The site on this bacterial HDOD domain-containing protein poses a problem of mixed chemistry. Nonpolar side chains lie among acidic and basic ones, across helices and loops, so a binder has to cover greasy surface without stranding polar groups away from water. The starting design is a helical minibinder of 67 residues. All structures here are models, and the binding effects estimated from them have not been tested by experiment.

Target sequence: MNSALYPSESELRNAYEIMKGIAVPSLPKVVLTIEKEMQNKDANIAEIADLISQDAAISGLVLKTINSPAFGMRRKFESIQHASVLLGLENIKNLVIASALKHVFETNQPAVQMIWEDVNAVAQCAVWISSSITSIANDEAYLAGLFHKSDALLMAKRFTDYDQVLRVGKSDPGKWIEEEERRYGTNHAIIGFILAESWKLPEIICLTILHHHRESCSEIEDEKLRELIATIKVANYILDIILLRESTTASDTLNFFAKAIKELALSSDEIETLKDQMTEFIFSK

Starting binder sequence: SRGRIIFFNIIRYQIRRLKDIEGIEGSREELYRIMFPIVRELMYRLGYNDDDLFEELFNEAFDEVLN

Each mutation is made in the binder and judged against the parent sequence, the best design up to that point.

## Mutant 1: R45Y

R45, on the binder's second helix, only grazes target L244. The tyrosine mutant comes out behind in the prediction and is dropped. It cannot be placed reliably on the target, so there are no contacts to explain the loss.

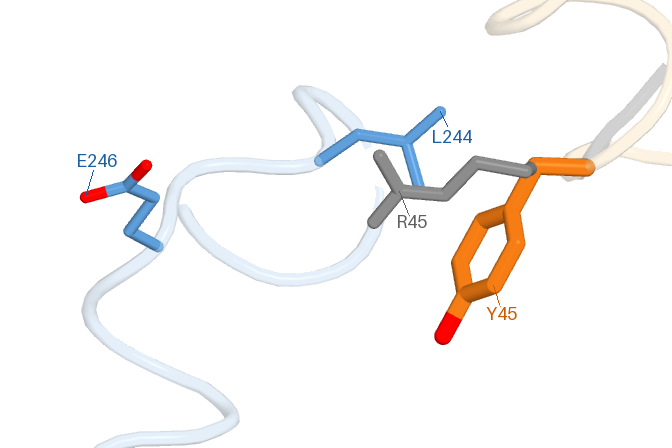
R45Y near target L244 and E246, with the old side chain in gray, the new one in orange and target residues in blue. Only one of the repeated predictions is pictured each time, with dashes for its possible hydrogen bonds; the text follows the consensus of the predictions, so the two can differ.

## Mutant 2: Y44K

Y44, also on helix 2, has no consistent contact with the target. Lysine is predicted to be neutral, and the parent sequence stands. K44 finds no partner either, which probably explains why the added charge matters little.

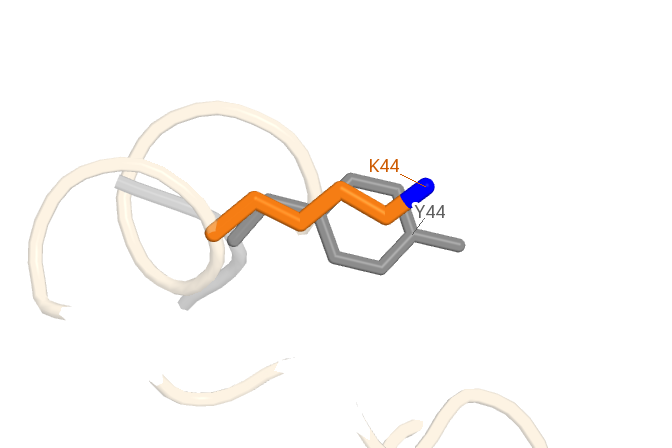
Y44K, with no target residue close enough to draw.

## Mutant 3: I5T

I5, early in helix 1, rests against target S284. Threonine comes out level in the prediction and is not adopted. It meets the same serine, suggesting that a smaller, more polar branched side chain can serve this contact.

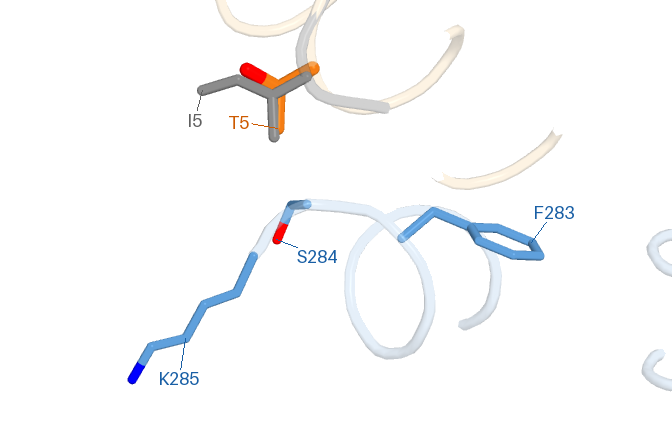
I5T beside target F283, S284 and K285.

## Mutant 4: I10L

I10 of helix 1 lies against target F283. Swapping it for leucine is expected neither to help nor to hurt, so isoleucine stays. L10 keeps the contact, and the aromatic ring seems indifferent to where its neighbor branches.

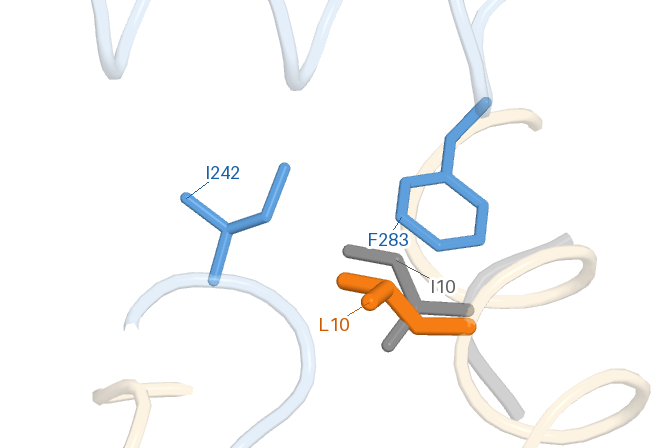
I10L with target I242 and F283.

## Mutant 5: E22Q

E22, late in helix 1, just brushes target R167. The change to glutamine is predicted to be neutral and is set aside. Q22 makes the same glancing contact, so any attraction between the acid and this arginine probably contributes little.

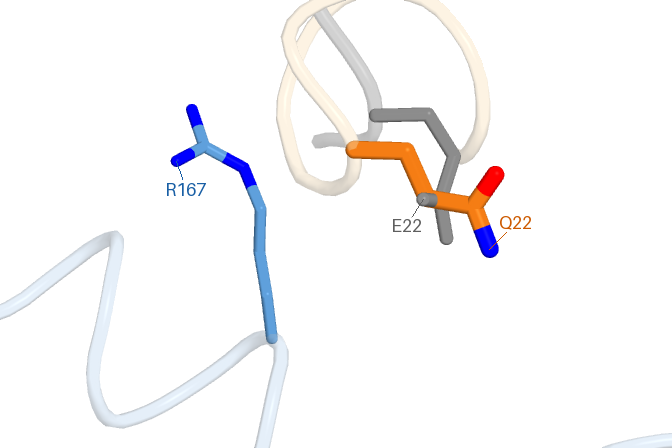
E22Q near target R167.

## Mutant 6: D20Y

D20 on helix 1 sits against target P110. Tyrosine comes out ahead in the prediction, and D20Y enters the parent sequence. Y20 contacts the same proline, whose nonpolar ring is likely a better match for an aromatic face than for a carboxylate that prefers water.

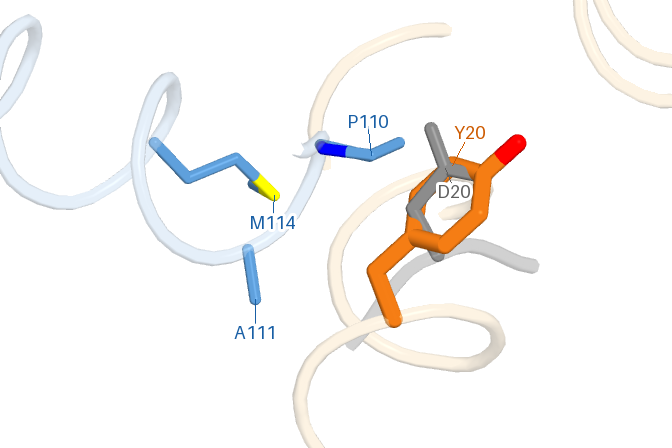
D20Y with target P110, A111 and M114.

## Mutant 7: N9W

N9 of helix 1 leans on target F283 and hydrogen bonds to its backbone. Tryptophan is predicted to be strongly deleterious and is rejected. No dependable binding geometry emerges, plausibly because the bulky indole cannot reproduce the short amide's hydrogen bond in the space available.

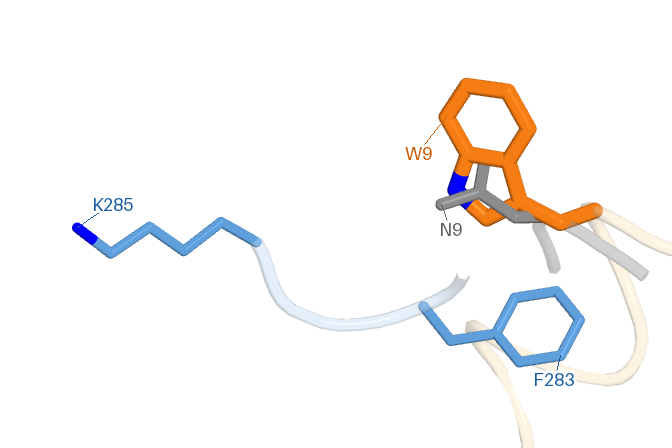
N9W beside target F283 and K285.

## Mutant 8: I6N

I6, a helical turn before binder N9, touches target F283 and S284. Asparagine is expected to hurt badly, so I6 remains. The mutant's position on the target becomes uncertain. A likely cause is the loss of hydrophobic cover for the phenylalanine.

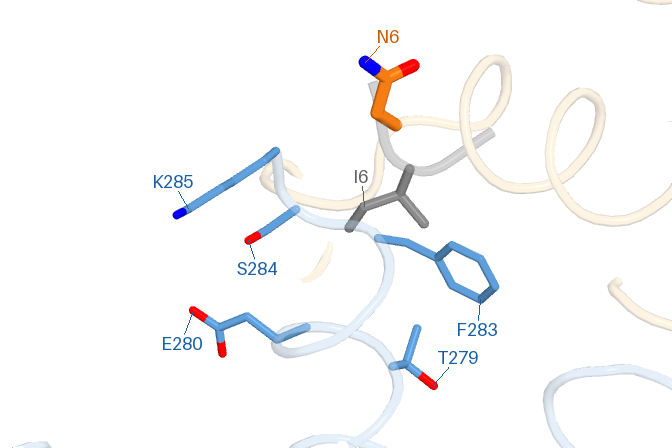
I6N among target T279, E280, F283, S284 and K285.

## Mutant 9: Y20V

The parent sequence's Y20 lies on target P110. With valine the prediction is about even, and tyrosine is retained. V20 reaches target P110, A111 and M114, which suggests that this patch accepts nonpolar surface without requiring an aromatic ring.

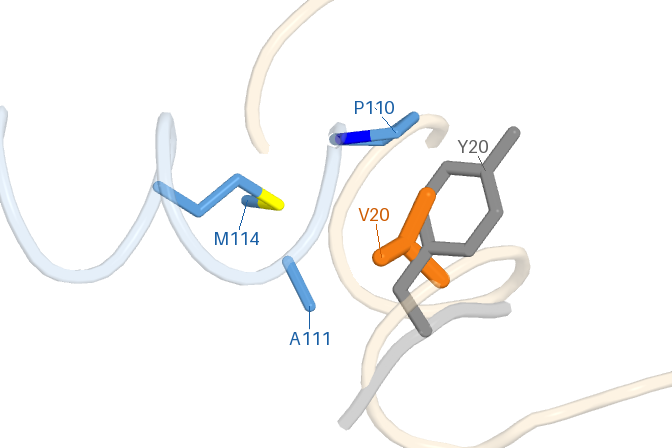
Y20V with target P110, A111 and M114.

## Mutant 10: Y20R

Arginine now replaces the same tyrosine over target P110. This mutant falls far behind in the prediction and is discarded. The model settles on no trustworthy complex. Both charged residues tried here fare worse than tyrosine, consistent with a cost for bringing charge against a nonpolar patch.

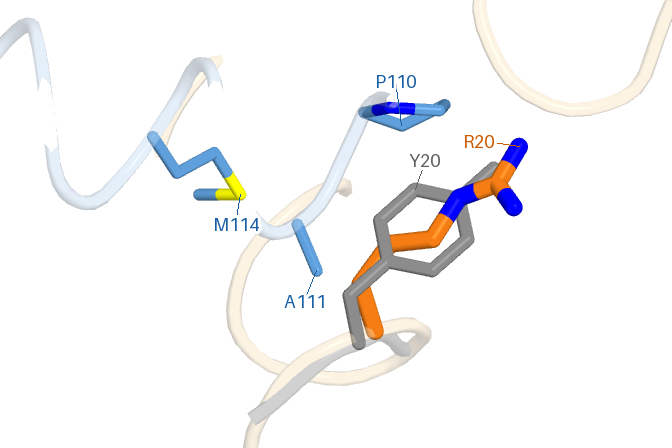
Y20R with target P110, A111 and M114.

## Mutant 11: E22L

In the model of the current parent sequence, E22 lies along target K170 and forms a salt bridge with it. Leucine is predicted to be deleterious, and glutamate stays. L22 only skims target R167, and binder R45 loses contact with target L244. The missing salt bridge may explain the result. E22Q also removes the charge, with no predicted cost, but from an earlier parent whose model lacks this bridge.

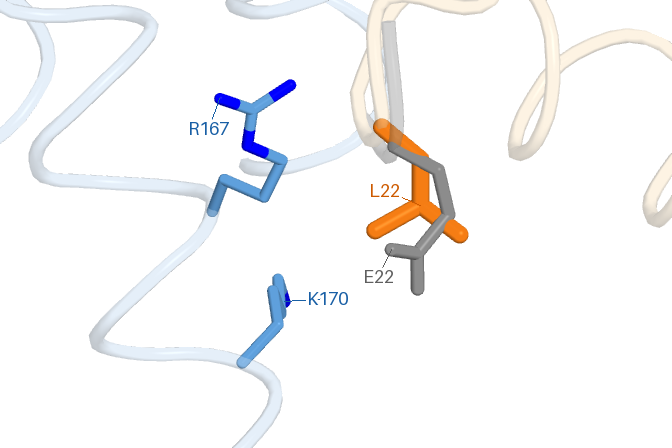
E22L near target R167 and K170.

## Mutant 12: I10Q

Glutamine takes the place of I10, the helix 1 neighbor of target F283. The mutation is predicted to be strongly beneficial and joins D20Y in the parent sequence. Q10 still rests on F283, while binder R45 loses its contact with target L244. These contacts do not explain so large a gain. Since leucine changes little here, the amide may offer a polar interaction, though this model shows none.

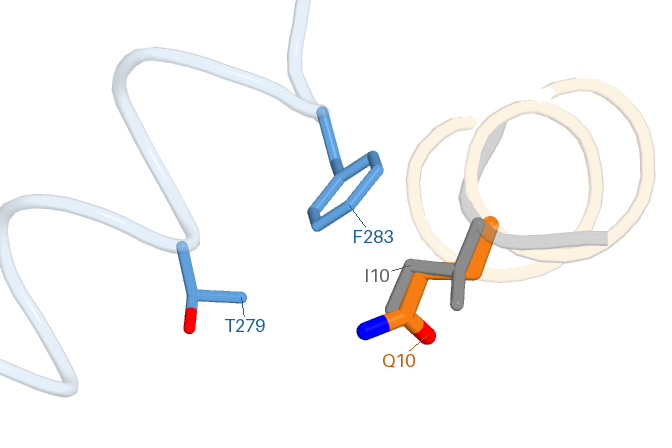
I10Q beside target T279 and F283.

## Mutant 13: L46F

L46 on helix 2 nestles against L244 in a target loop. Phenylalanine is expected to hurt and is not kept. F46 has no stable contact with the target, and the interface shifts. Binder I6 trades target S284 for T279, while binder Q10 gains a contact with target L244 and a hydrogen bond to the backbone of target I242. The rigid ring probably fits the loop less well than leucine, and the new contacts apparently do not compensate.

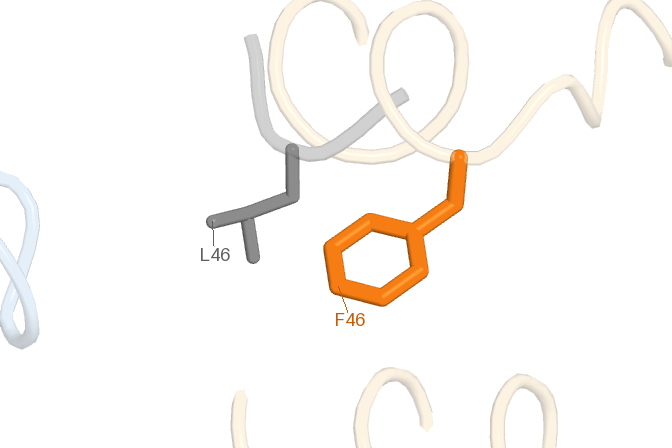
L46F, with the old binder laid onto the new pose and no target residue close enough to draw.

## Mutant 14: N9F

Binder N9 still touches target F283 and hydrogen bonds to its backbone. Phenylalanine at this position comes out far behind in the prediction, leaving the parent sequence unchanged. As with tryptophan, no reliable bound arrangement is found. A phenyl ring cannot supply the hydrogen bond, though these two mutants do not separate that loss from the effect of added bulk.

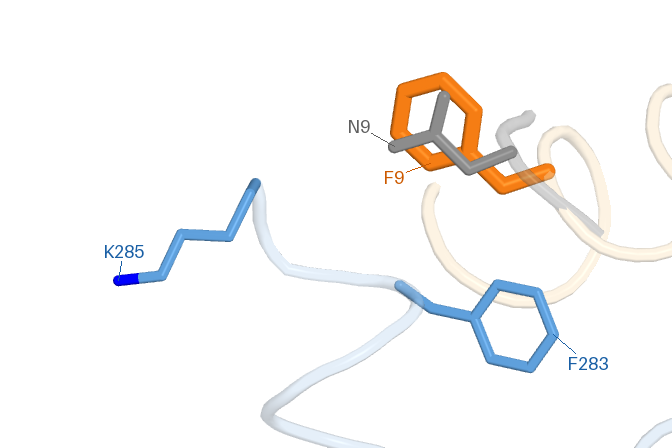
N9F beside target F283 and K285.

## Mutant 15: Q14F

Q14, midway along helix 1, hydrogen bonds to the backbone of target L243. Phenylalanine is expected to help, and Q14F is carried forward. F14 lies against target L243 and L244. Binder R17 now bonds to the L243 backbone, although it also comes close to the like charge of target R245. The gain plausibly comes from covering the leucines while another residue keeps the backbone satisfied.

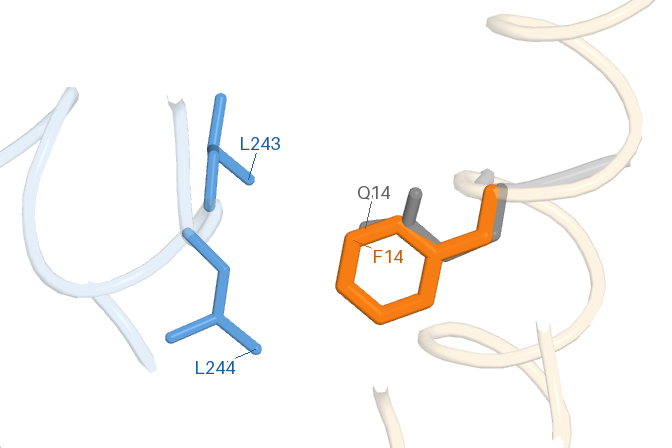
Q14F with target L243 and L244.

## The resulting design

The best design is I10Q+Q14F+D20Y. It comes out far ahead of the starting binder in the prediction, and its interface is modeled with confidence.

Final binder sequence: SRGRIIFFNQIRYFIRRLKYIEGIEGSREELYRIMFPIVRELMYRLGYNDDDLFEELFNEAFDEVLN

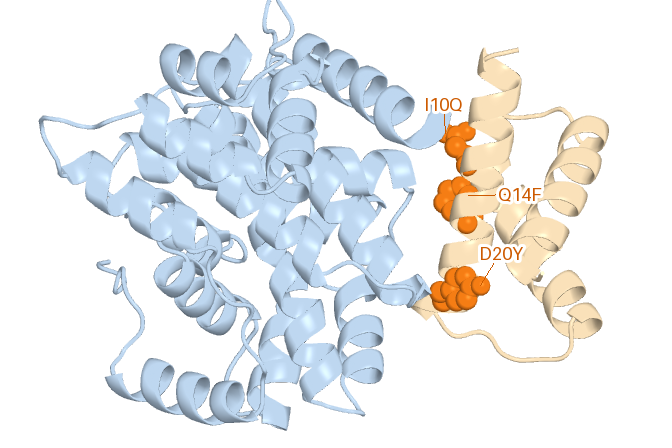
The whole final complex, with the target in pale blue, the binder in pale orange and the side chains of I10Q+Q14F+D20Y as orange spheres.

## What the predictions favor

Helix 1 carries most of the modeled interface. Around target F283, the predictions favor hydrophobic isoleucine at binder position 6, a compact hydrogen-bonding asparagine at 9, and glutamine over isoleucine or leucine at 10. At the target's L243 and L244 loop, they favor phenylalanine at binder position 14, with R17 bonding to the backbone, and leucine at 46. Over target P110, binder position 20 does best with uncharged, largely nonpolar tyrosine or valine. Glutamate is preferred to leucine at 22, near target K170, although the final model keeps that contact without the salt bridge.

Other contacts are modeled but not probed by mutation. Binder Y13 spans target M114, L243 and F283 and hydrogen bonds to target R245. Binder I21 and L42 add nonpolar contacts, and binder R2 and R16 form salt bridges with target E280 and E117, respectively.

Binder positions 5 and 44 tolerate the changes tried. The predictions most strongly disfavor large aromatics at 9, asparagine at 6 and arginine at 20, and they also count against tyrosine at 45 and phenylalanine at 46.